Biochemist: A phenylalanine flanked by acidic residues marks this site on the non-heme iron oxygenase ferredoxin subunit from an unclassified Mesorhizobium. The binder is an antibody Fv with heavy (HC) and light (LC) chains, each numbered sequentially.

Target: MANEKWVEAVGITDVPVDDVVRWDHEGLSYAIYRLGGDEFFASSNICTHEHAYLSEGFLEHGVIECPRHSGRFDVRTGDPLGAPVCDAVKIFPVKVENGSVFVQVEG

Starting design: VH: EVQLVESGGGLVQPGGSLRLSCAASGFTYGFYIQHWVRQAPGKGLEWVASIRSPSGITSYADSVKGRFTISADTSKNTAYLQMNSLRAEDTAVYYCARKDKPLYGDGARNKLYWGQGTLVTVSS VL: DIQMTQSPSSLSASVGDRVTITCRASQSIDNYLAWYQQKPGKAPKLLIYSASYLQSGVPSRFSGSRSGTDFTLTISSLQPEDFATYYCQQRDSYPYTFGQGTKVEIK

Co-folded model of the target and the binder:
Amino acid sequence: MANEKWVEAVGITDVPVDDVVRWDHEGLSYAIYRLGGDEFFASSNICTHEHAYLSEGFLEHGVIECPRHSGRFDVRTGDPLGAPVCDAVKIFPVKVENGSVFVQVEG
Amino acid sequence: EVQLVESGGGLVQPGGSLRLSCAASGFTYGFYIQHWVRQAPGKGLEWVASIRSPSGITSYADSVKGRFTISADTSKNTAYLQMNSLRAEDTAVYYCARKDKPLYGDGARNKLYWGQGTLVTVSS
Amino acid sequence: DIQMTQSPSSLSASVGDRVTITCRASQSIDNYLAWYQQKPGKAPKLLIYSASYLQSGVPSRFSGSRSGTDFTLTISSLQPEDFATYYCQQRDSYPYTFGQGTKVEIK
């Protein structure tokens, strides 16, 4: 009933532990994060403040920092953490199967 | 070839000042975090300060807050540590270390580059 | 501040021995723990990041593990080039504190 569209994005070894990689799909850019070993998350790769890729920023303790404007977001929820950002970043469900990270994109 | 070269160390009296430099070369242009880590003679490692570029966010160890200032000049690819009100316990070899968000690949991820160190001696 | 208690402070071992060094954090630091090797007169070298991940170019005889707030560096078969001082460092929160170091000496 739900229109779920799971797309194979990257292999788990393509995402360094405690880091983020860019994944582009159908004209959209996504950031794929790896926390605490086996936890994976995905968001839009575009910082909500301005033209910056979150995948080029620094991930620390589950918080991604935008490289240009120091905006910070919780990678689990997309919620902004203080100034200067105003809007949350969109989060996409992920799952790991057969050594790959799958992202549920909107259909 | 990636290199970090520290300079500016030397002998200084208590209460004096020094400015250390960390010149970087061979890095792919990108966003980075640069650290200063020091080691007193015969002792262990102590983190001193960090700066993120281009955001300019800094952090300091309690032992140096208010006396040391970390900064970066991206046009010269150089980071600095301004050390004021120096004390005998600041005597150490000072290392710079740097992590960039460079091109894709293993070599870019969590790789921390180090300089050779520069000696600061604070003595009467 | 997070204290990192490293043990032993020194040990003597022979080539081929299995060596184990431990580091305990005074509070949870998740997996944000690094291990460094330092030889006399040289800068430290990163061996292990995120508790258990081997840095590129580091021999596979090095490994790291975590149990709660206890972290272990293991050298499975000590080689002549491994005689050095080893440090742990927590990278969970500033200040990024180091352990006191463990000197590994030839027997």

Structural biologist: Every structure and binding effect here is computed, not measured.

Biochemist: Should HC P54N, in CDR-H2, go into affinity maturation?

Structural biologist: Yes, it is predicted to boost binding, so it stays. The proline rests against target Pro67, whereas asparagine hydrogen-bonds to target Glu65. That bond seems to outweigh the lost packing, including HC Ile57's on target Ser70.

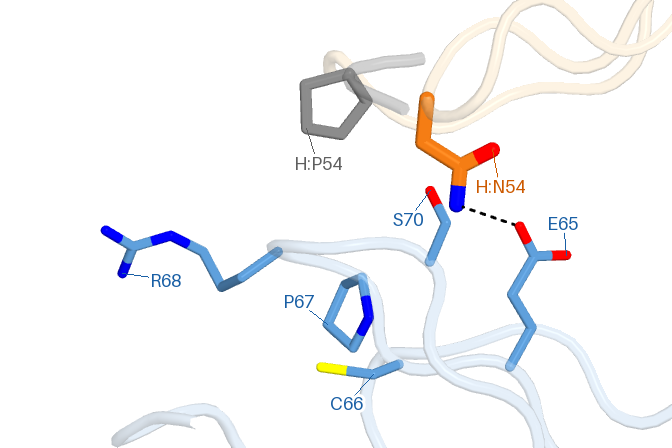
HC P54N near target Glu65 and Pro67, with the old side chain gray, the new one orange and the target blue. Here and below, any dashes link polar atoms that lie close in one sampled model; the discussion ignores those that don't recur across predictions.

Biochemist: Does combining HC R52D with LC Y32H and Y53D compromise recognition?

Structural biologist: Yes, severely in the prediction, which finds no reliable binding arrangement. HC Arg52 normally pairs with target Glu60 and Glu65, while LC Tyr32 and Tyr53 cover target His61 and Val17. Adding acids to an acidic site plausibly causes repulsion, but no mutation can be singled out.

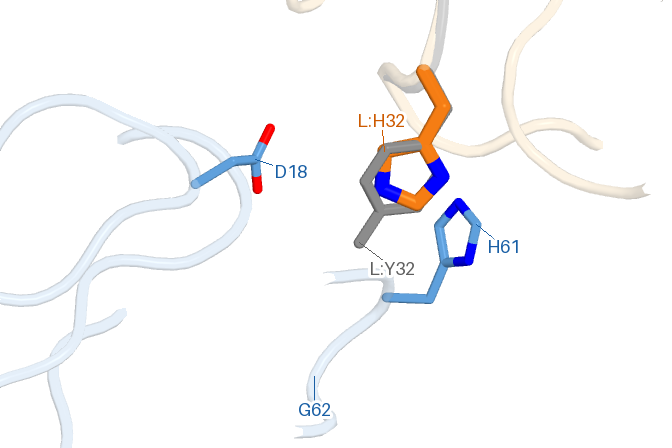
LC Y32H, overlaid on the earlier design's pose, near target Asp18 and His61.

Biochemist: Do HC D106N and L112E with LC N31Y render the binder less effective?

Structural biologist: No, the model makes it far more effective, and all three are kept. In CDR-L1, Asn31 only grazes target Gly36; tyrosine lies against target Asp18 and Gly36, hydrogen-bonding to the former and the latter's backbone. Neither CDR-H3 position makes steady contact before or after, though HC Phe31 gains packing. The credit belongs to the group.

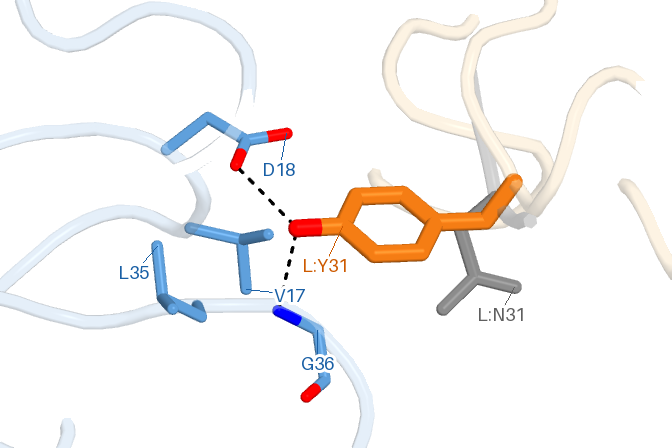
LC N31Y beside target Asp18 and Gly36.

Biochemist: Is LC Y32L stronger or weaker than the best design so far?

Structural biologist: Much weaker, by prediction. Leucine still meets target His61, but the pose shifts and HC Asn54 loses its hydrogen bonds. The flat ring may help seat the whole antibody.

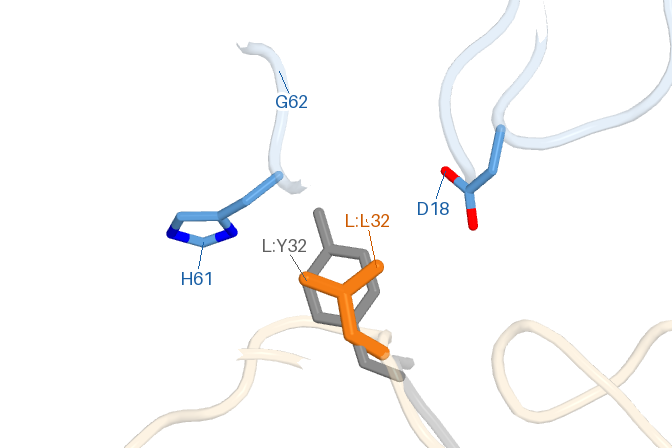
LC Y32L beside target His61.

Biochemist: How does HC I33Y, in CDR-H1, compare in affinity?

Structural biologist: It is expected to fall short. Tyrosine retains isoleucine's packing on target Phe58, reaches target Glu60 and hydrogen-bonds to target Glu65. These added contacts leave the decline unexplained.

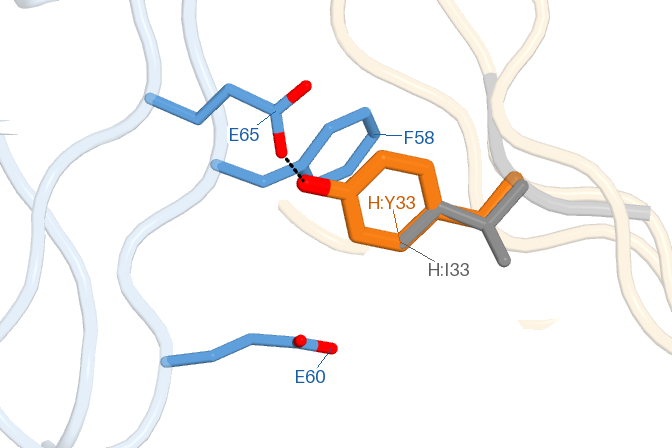
HC I33Y near target Phe58, Glu60 and Glu65.

Biochemist: Should HC S55I be taken forward?

Structural biologist: No, it seems to undermine modelled binding badly. Serine just brushes target Glu65 and Ser70. Isoleucine settles against Ser70, but neighboring HC Asn54 loses its bond to the backbone of target Cys66, suggesting that the bulk disturbs the loop.

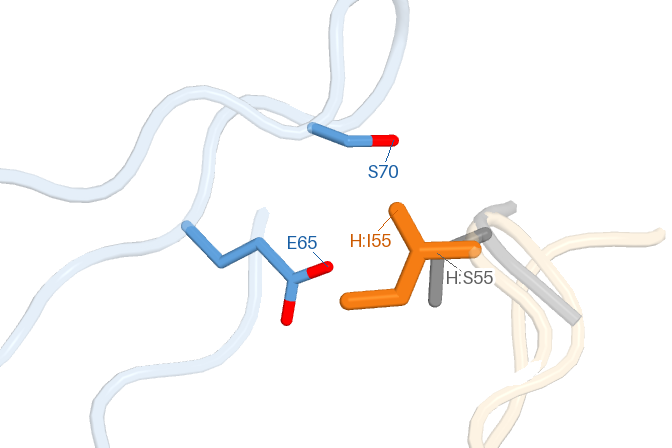
HC S55I near target Glu65 and Ser70.

Biochemist: Does recognition suffer with HC R52Y, K99V and A108Q together?

Structural biologist: Yes, it is predicted to suffer greatly. Tyr52 packs against and hydrogen-bonds to target Glu60, replacing arginine's salt bridges. In CDR-H3, Val99 still meets target Phe58, and Gln108 skims target Asp19, which HC Asn110 releases. Losing positive charge is a likely cause, though the effects are inseparable.

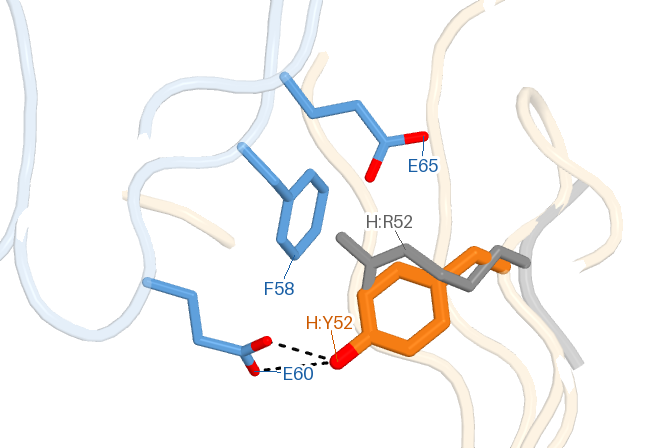
HC R52Y near target Glu60 and Glu65.

Biochemist: Does HC N54I make the binder less effective?

Structural biologist: Yes, in the model. Isoleucine cannot reproduce asparagine's bonds to target Glu65 and the Cys66 backbone, and hardly reaches target Pro67, Arg68 and Ser70.

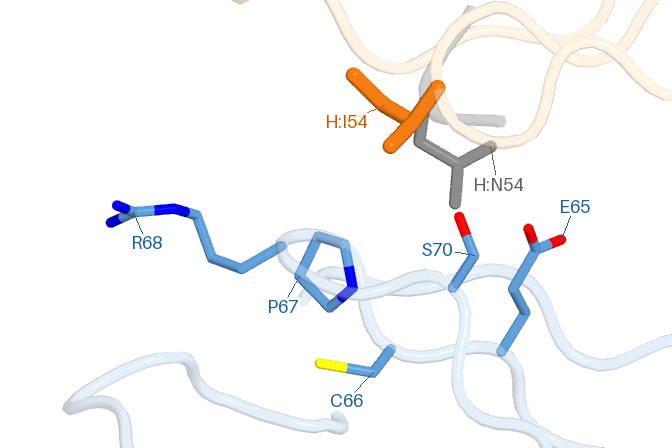
HC N54I near target Glu65, Cys66 and Pro67.

Biochemist: Is the variant with HC G107E, LC Y31F and LC Y49V stronger or weaker?

Structural biologist: Far weaker, as computed. Lacking the hydroxyl, LC Phe31 packs against target Gly36 and Gly37 without tyrosine's hydrogen bonds. Framework LC Val49 nearly loses target Val17, and HC Glu107, like glycine, finds no steady partner. Any of these could contribute.

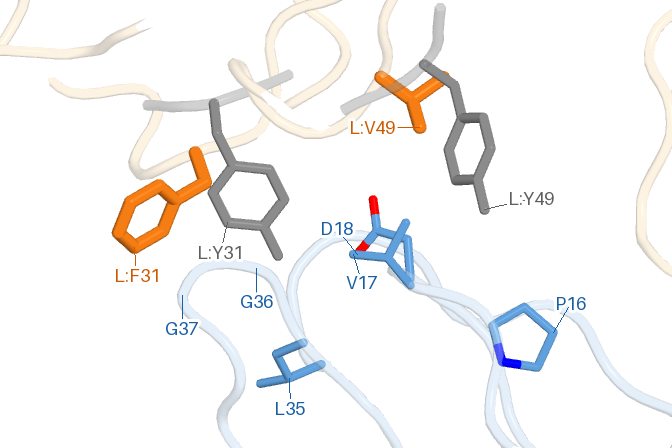
LC Y31F and Y49V near target Val17, Asp18 and Gly36.

Biochemist: How does HC N110Q compare with the best design so far?

Structural biologist: It matches closely in predicted affinity, and asparagine stays. Both amides sit against target Asp19 and Phe58 and hydrogen-bond to Asp19, the glutamine through its backbone. Glutamine also bonds to the target's Asp18 backbone, without evident benefit.

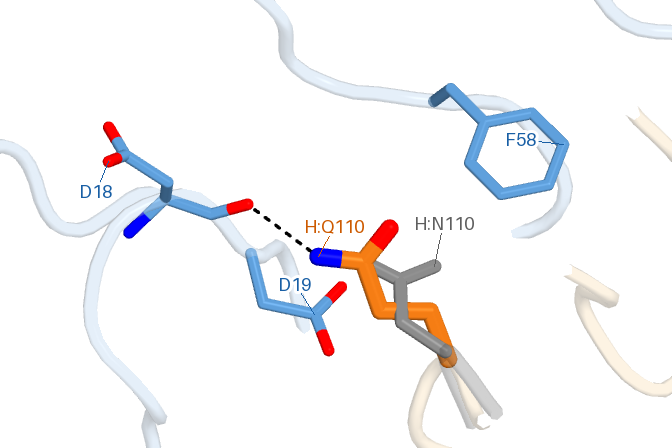
HC N110Q near target Asp18, Asp19 and Phe58.

Biochemist: Should HC N54Q go into affinity maturation?

Structural biologist: No, it is expected to weaken binding. The longer amide bonds to the backbone of target Pro67 instead of to Glu65 and Cys66. Reach apparently matters as well as polarity.

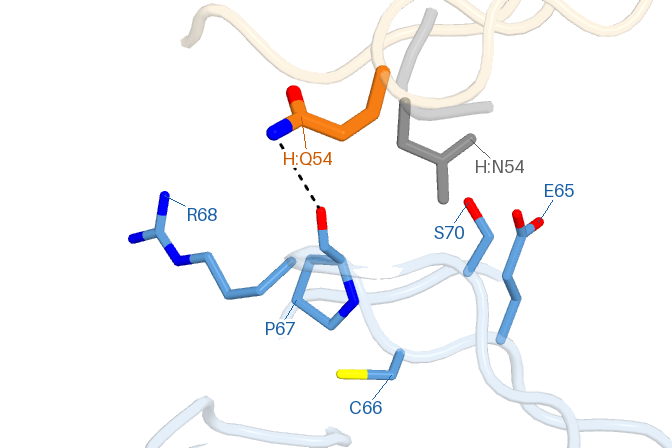
HC N54Q near target Glu65, Cys66 and Pro67.

Biochemist: Does HC G107T compromise recognition?

Structural biologist: No, predicted recognition improves, and it is carried forward. Threonine makes only glancing contact with target Val21 and Arg22, where glycine has no steady contact. However, HC Lys99 gains a salt bridge to target Glu60 and HC Ala108 meets target Glu56, although HC Asn110 loses a bond to target Asp19. Replacing flexible glycine may reshape CDR-H3 favorably.

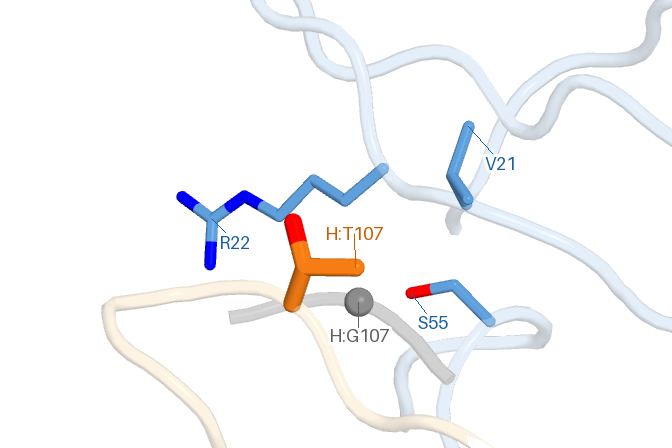
HC G107T near target Val21 and Arg22.

Biochemist: Does HC K101Y render the binder less effective?

Structural biologist: Yes, much less, according to the prediction. This CDR-H3 lysine forms a salt bridge with target Asp19, lies along target Glu56, Gly57 and Phe58, and bonds to the Gly57 backbone. Tyrosine keeps only Phe58. HC Arg109 takes over the polar partners, apparently without compensating.

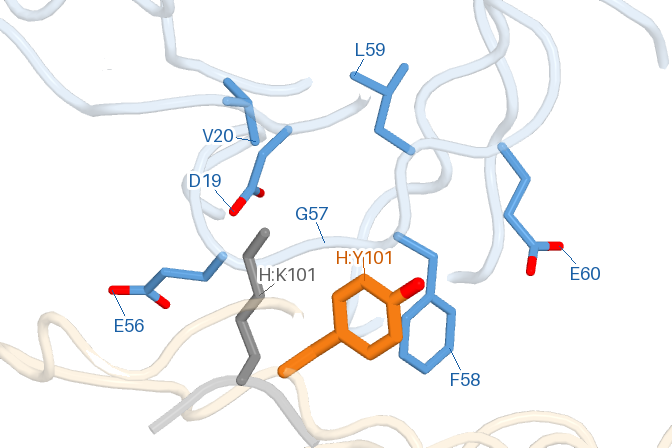
HC K101Y near target Asp19, Gly57 and Phe58.

Biochemist: Is HC K101D stronger or weaker than the best design so far?

Structural biologist: Far weaker in the model. Aspartate holds none of lysine's contacts, and HC Lys99's salt bridge disappears, as it does with tyrosine. Both results suggest a need for a long, positive side chain.

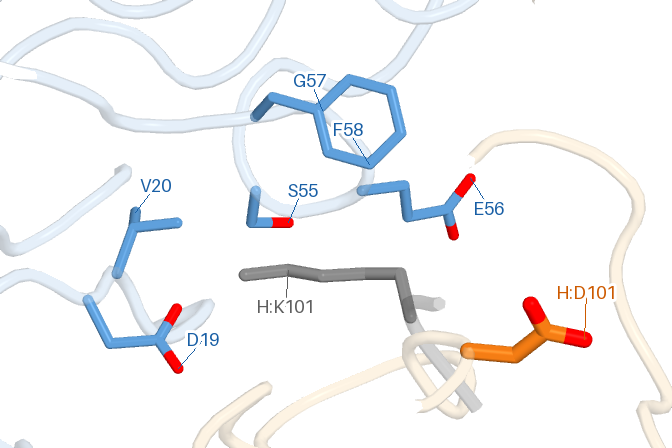
HC K101D near target Asp19 and Glu56.

Biochemist: How does HC R109K compare?

Structural biologist: Computed affinity is about the same, so arginine remains. Either residue bonds to the backbone of target Asp14 and rests on target Pro16, so the guanidinium group seems dispensable.

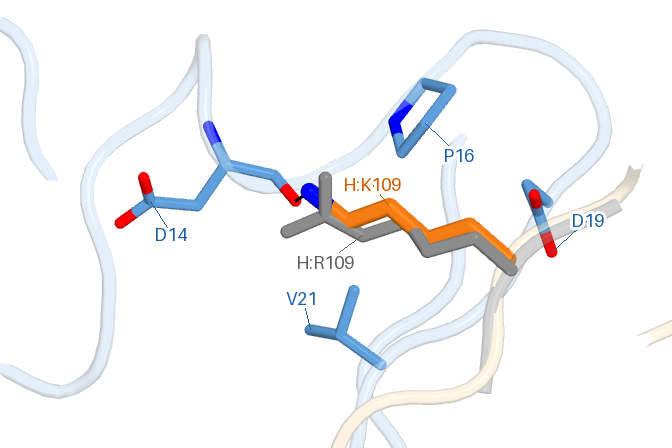
HC R109K beside target Asp14 and Pro16.

Biochemist: Should HC K99F be taken forward?

Structural biologist: No, predicted binding drops sharply. Phenylalanine preserves the packing on target Phe58 but forfeits the salt bridge to target Glu60. Lysine probably suits this spot because it offers both a hydrocarbon stem and a charged tip.

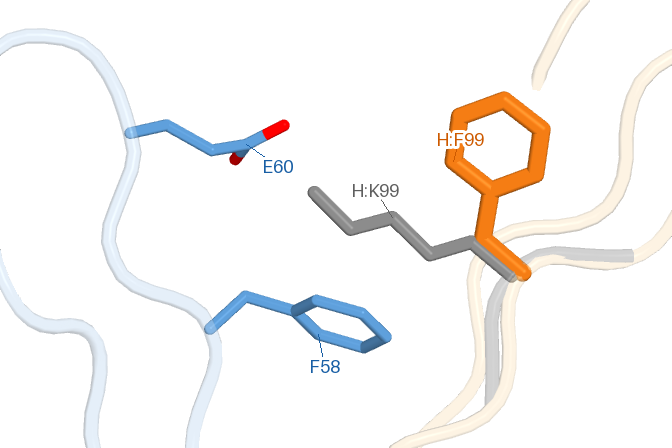
HC K99F beside target Phe58 and Glu60.

Biochemist: Which design is best overall, and what does this target want?

Structural biologist: The one with HC P54N, D106N, G107T and L112E plus LC N31Y, predicted to bind far better than the start.

Final design: VH: EVQLVESGGGLVQPGGSLRLSCAASGFTYGFYIQHWVRQAPGKGLEWVASIRSNSGITSYADSVKGRFTISADTSKNTAYLQMNSLRAEDTAVYYCARKDKPLYGNTARNKEYWGQGTLVTVSS VL: DIQMTQSPSSLSASVGDRVTITCRASQSIDYYLAWYQQKPGKAPKLLIYSASYLQSGVPSRFSGSRSGTDFTLTISSLQPEDFATYYCQQRDSYPYTFGQGTKVEIK

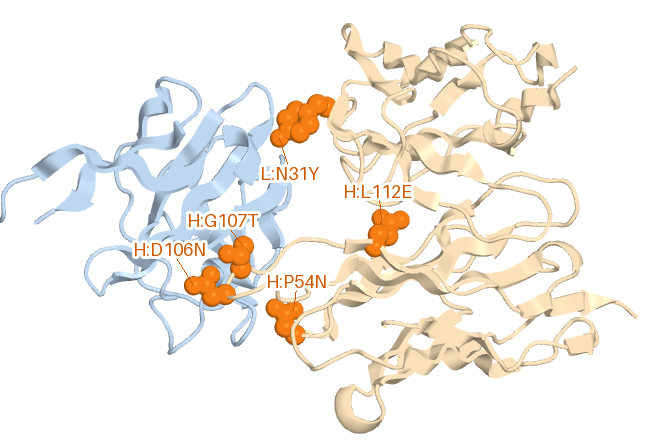
The final complex, with the target pale blue, the binder pale orange and the changed side chains as orange spheres.

Structural biologist: The predictions favor long, positive side chains facing the target's acids: HC Arg52 at Glu60 and Glu65, HC Lys99 at Glu60, and HC Lys101 at Asp19. Both lysines also flank target Phe58, alongside HC Phe31 and Ile33. They favor a short amide at HC 54, a small residue at HC 55 and threonine over glycine at HC 107. HC 109 accepts arginine or lysine, and HC 110 either amide.

On the LC, they favor Tyr32 against target His61 and, on evidence from combined mutations only, Tyr31 at target Asp18 and Gly36, with Tyr49 and Tyr53 over target Val17. They argue against neutralizing or reversing those key positive charges, and against adding bulk at HC 33 or 55 merely to gain contacts.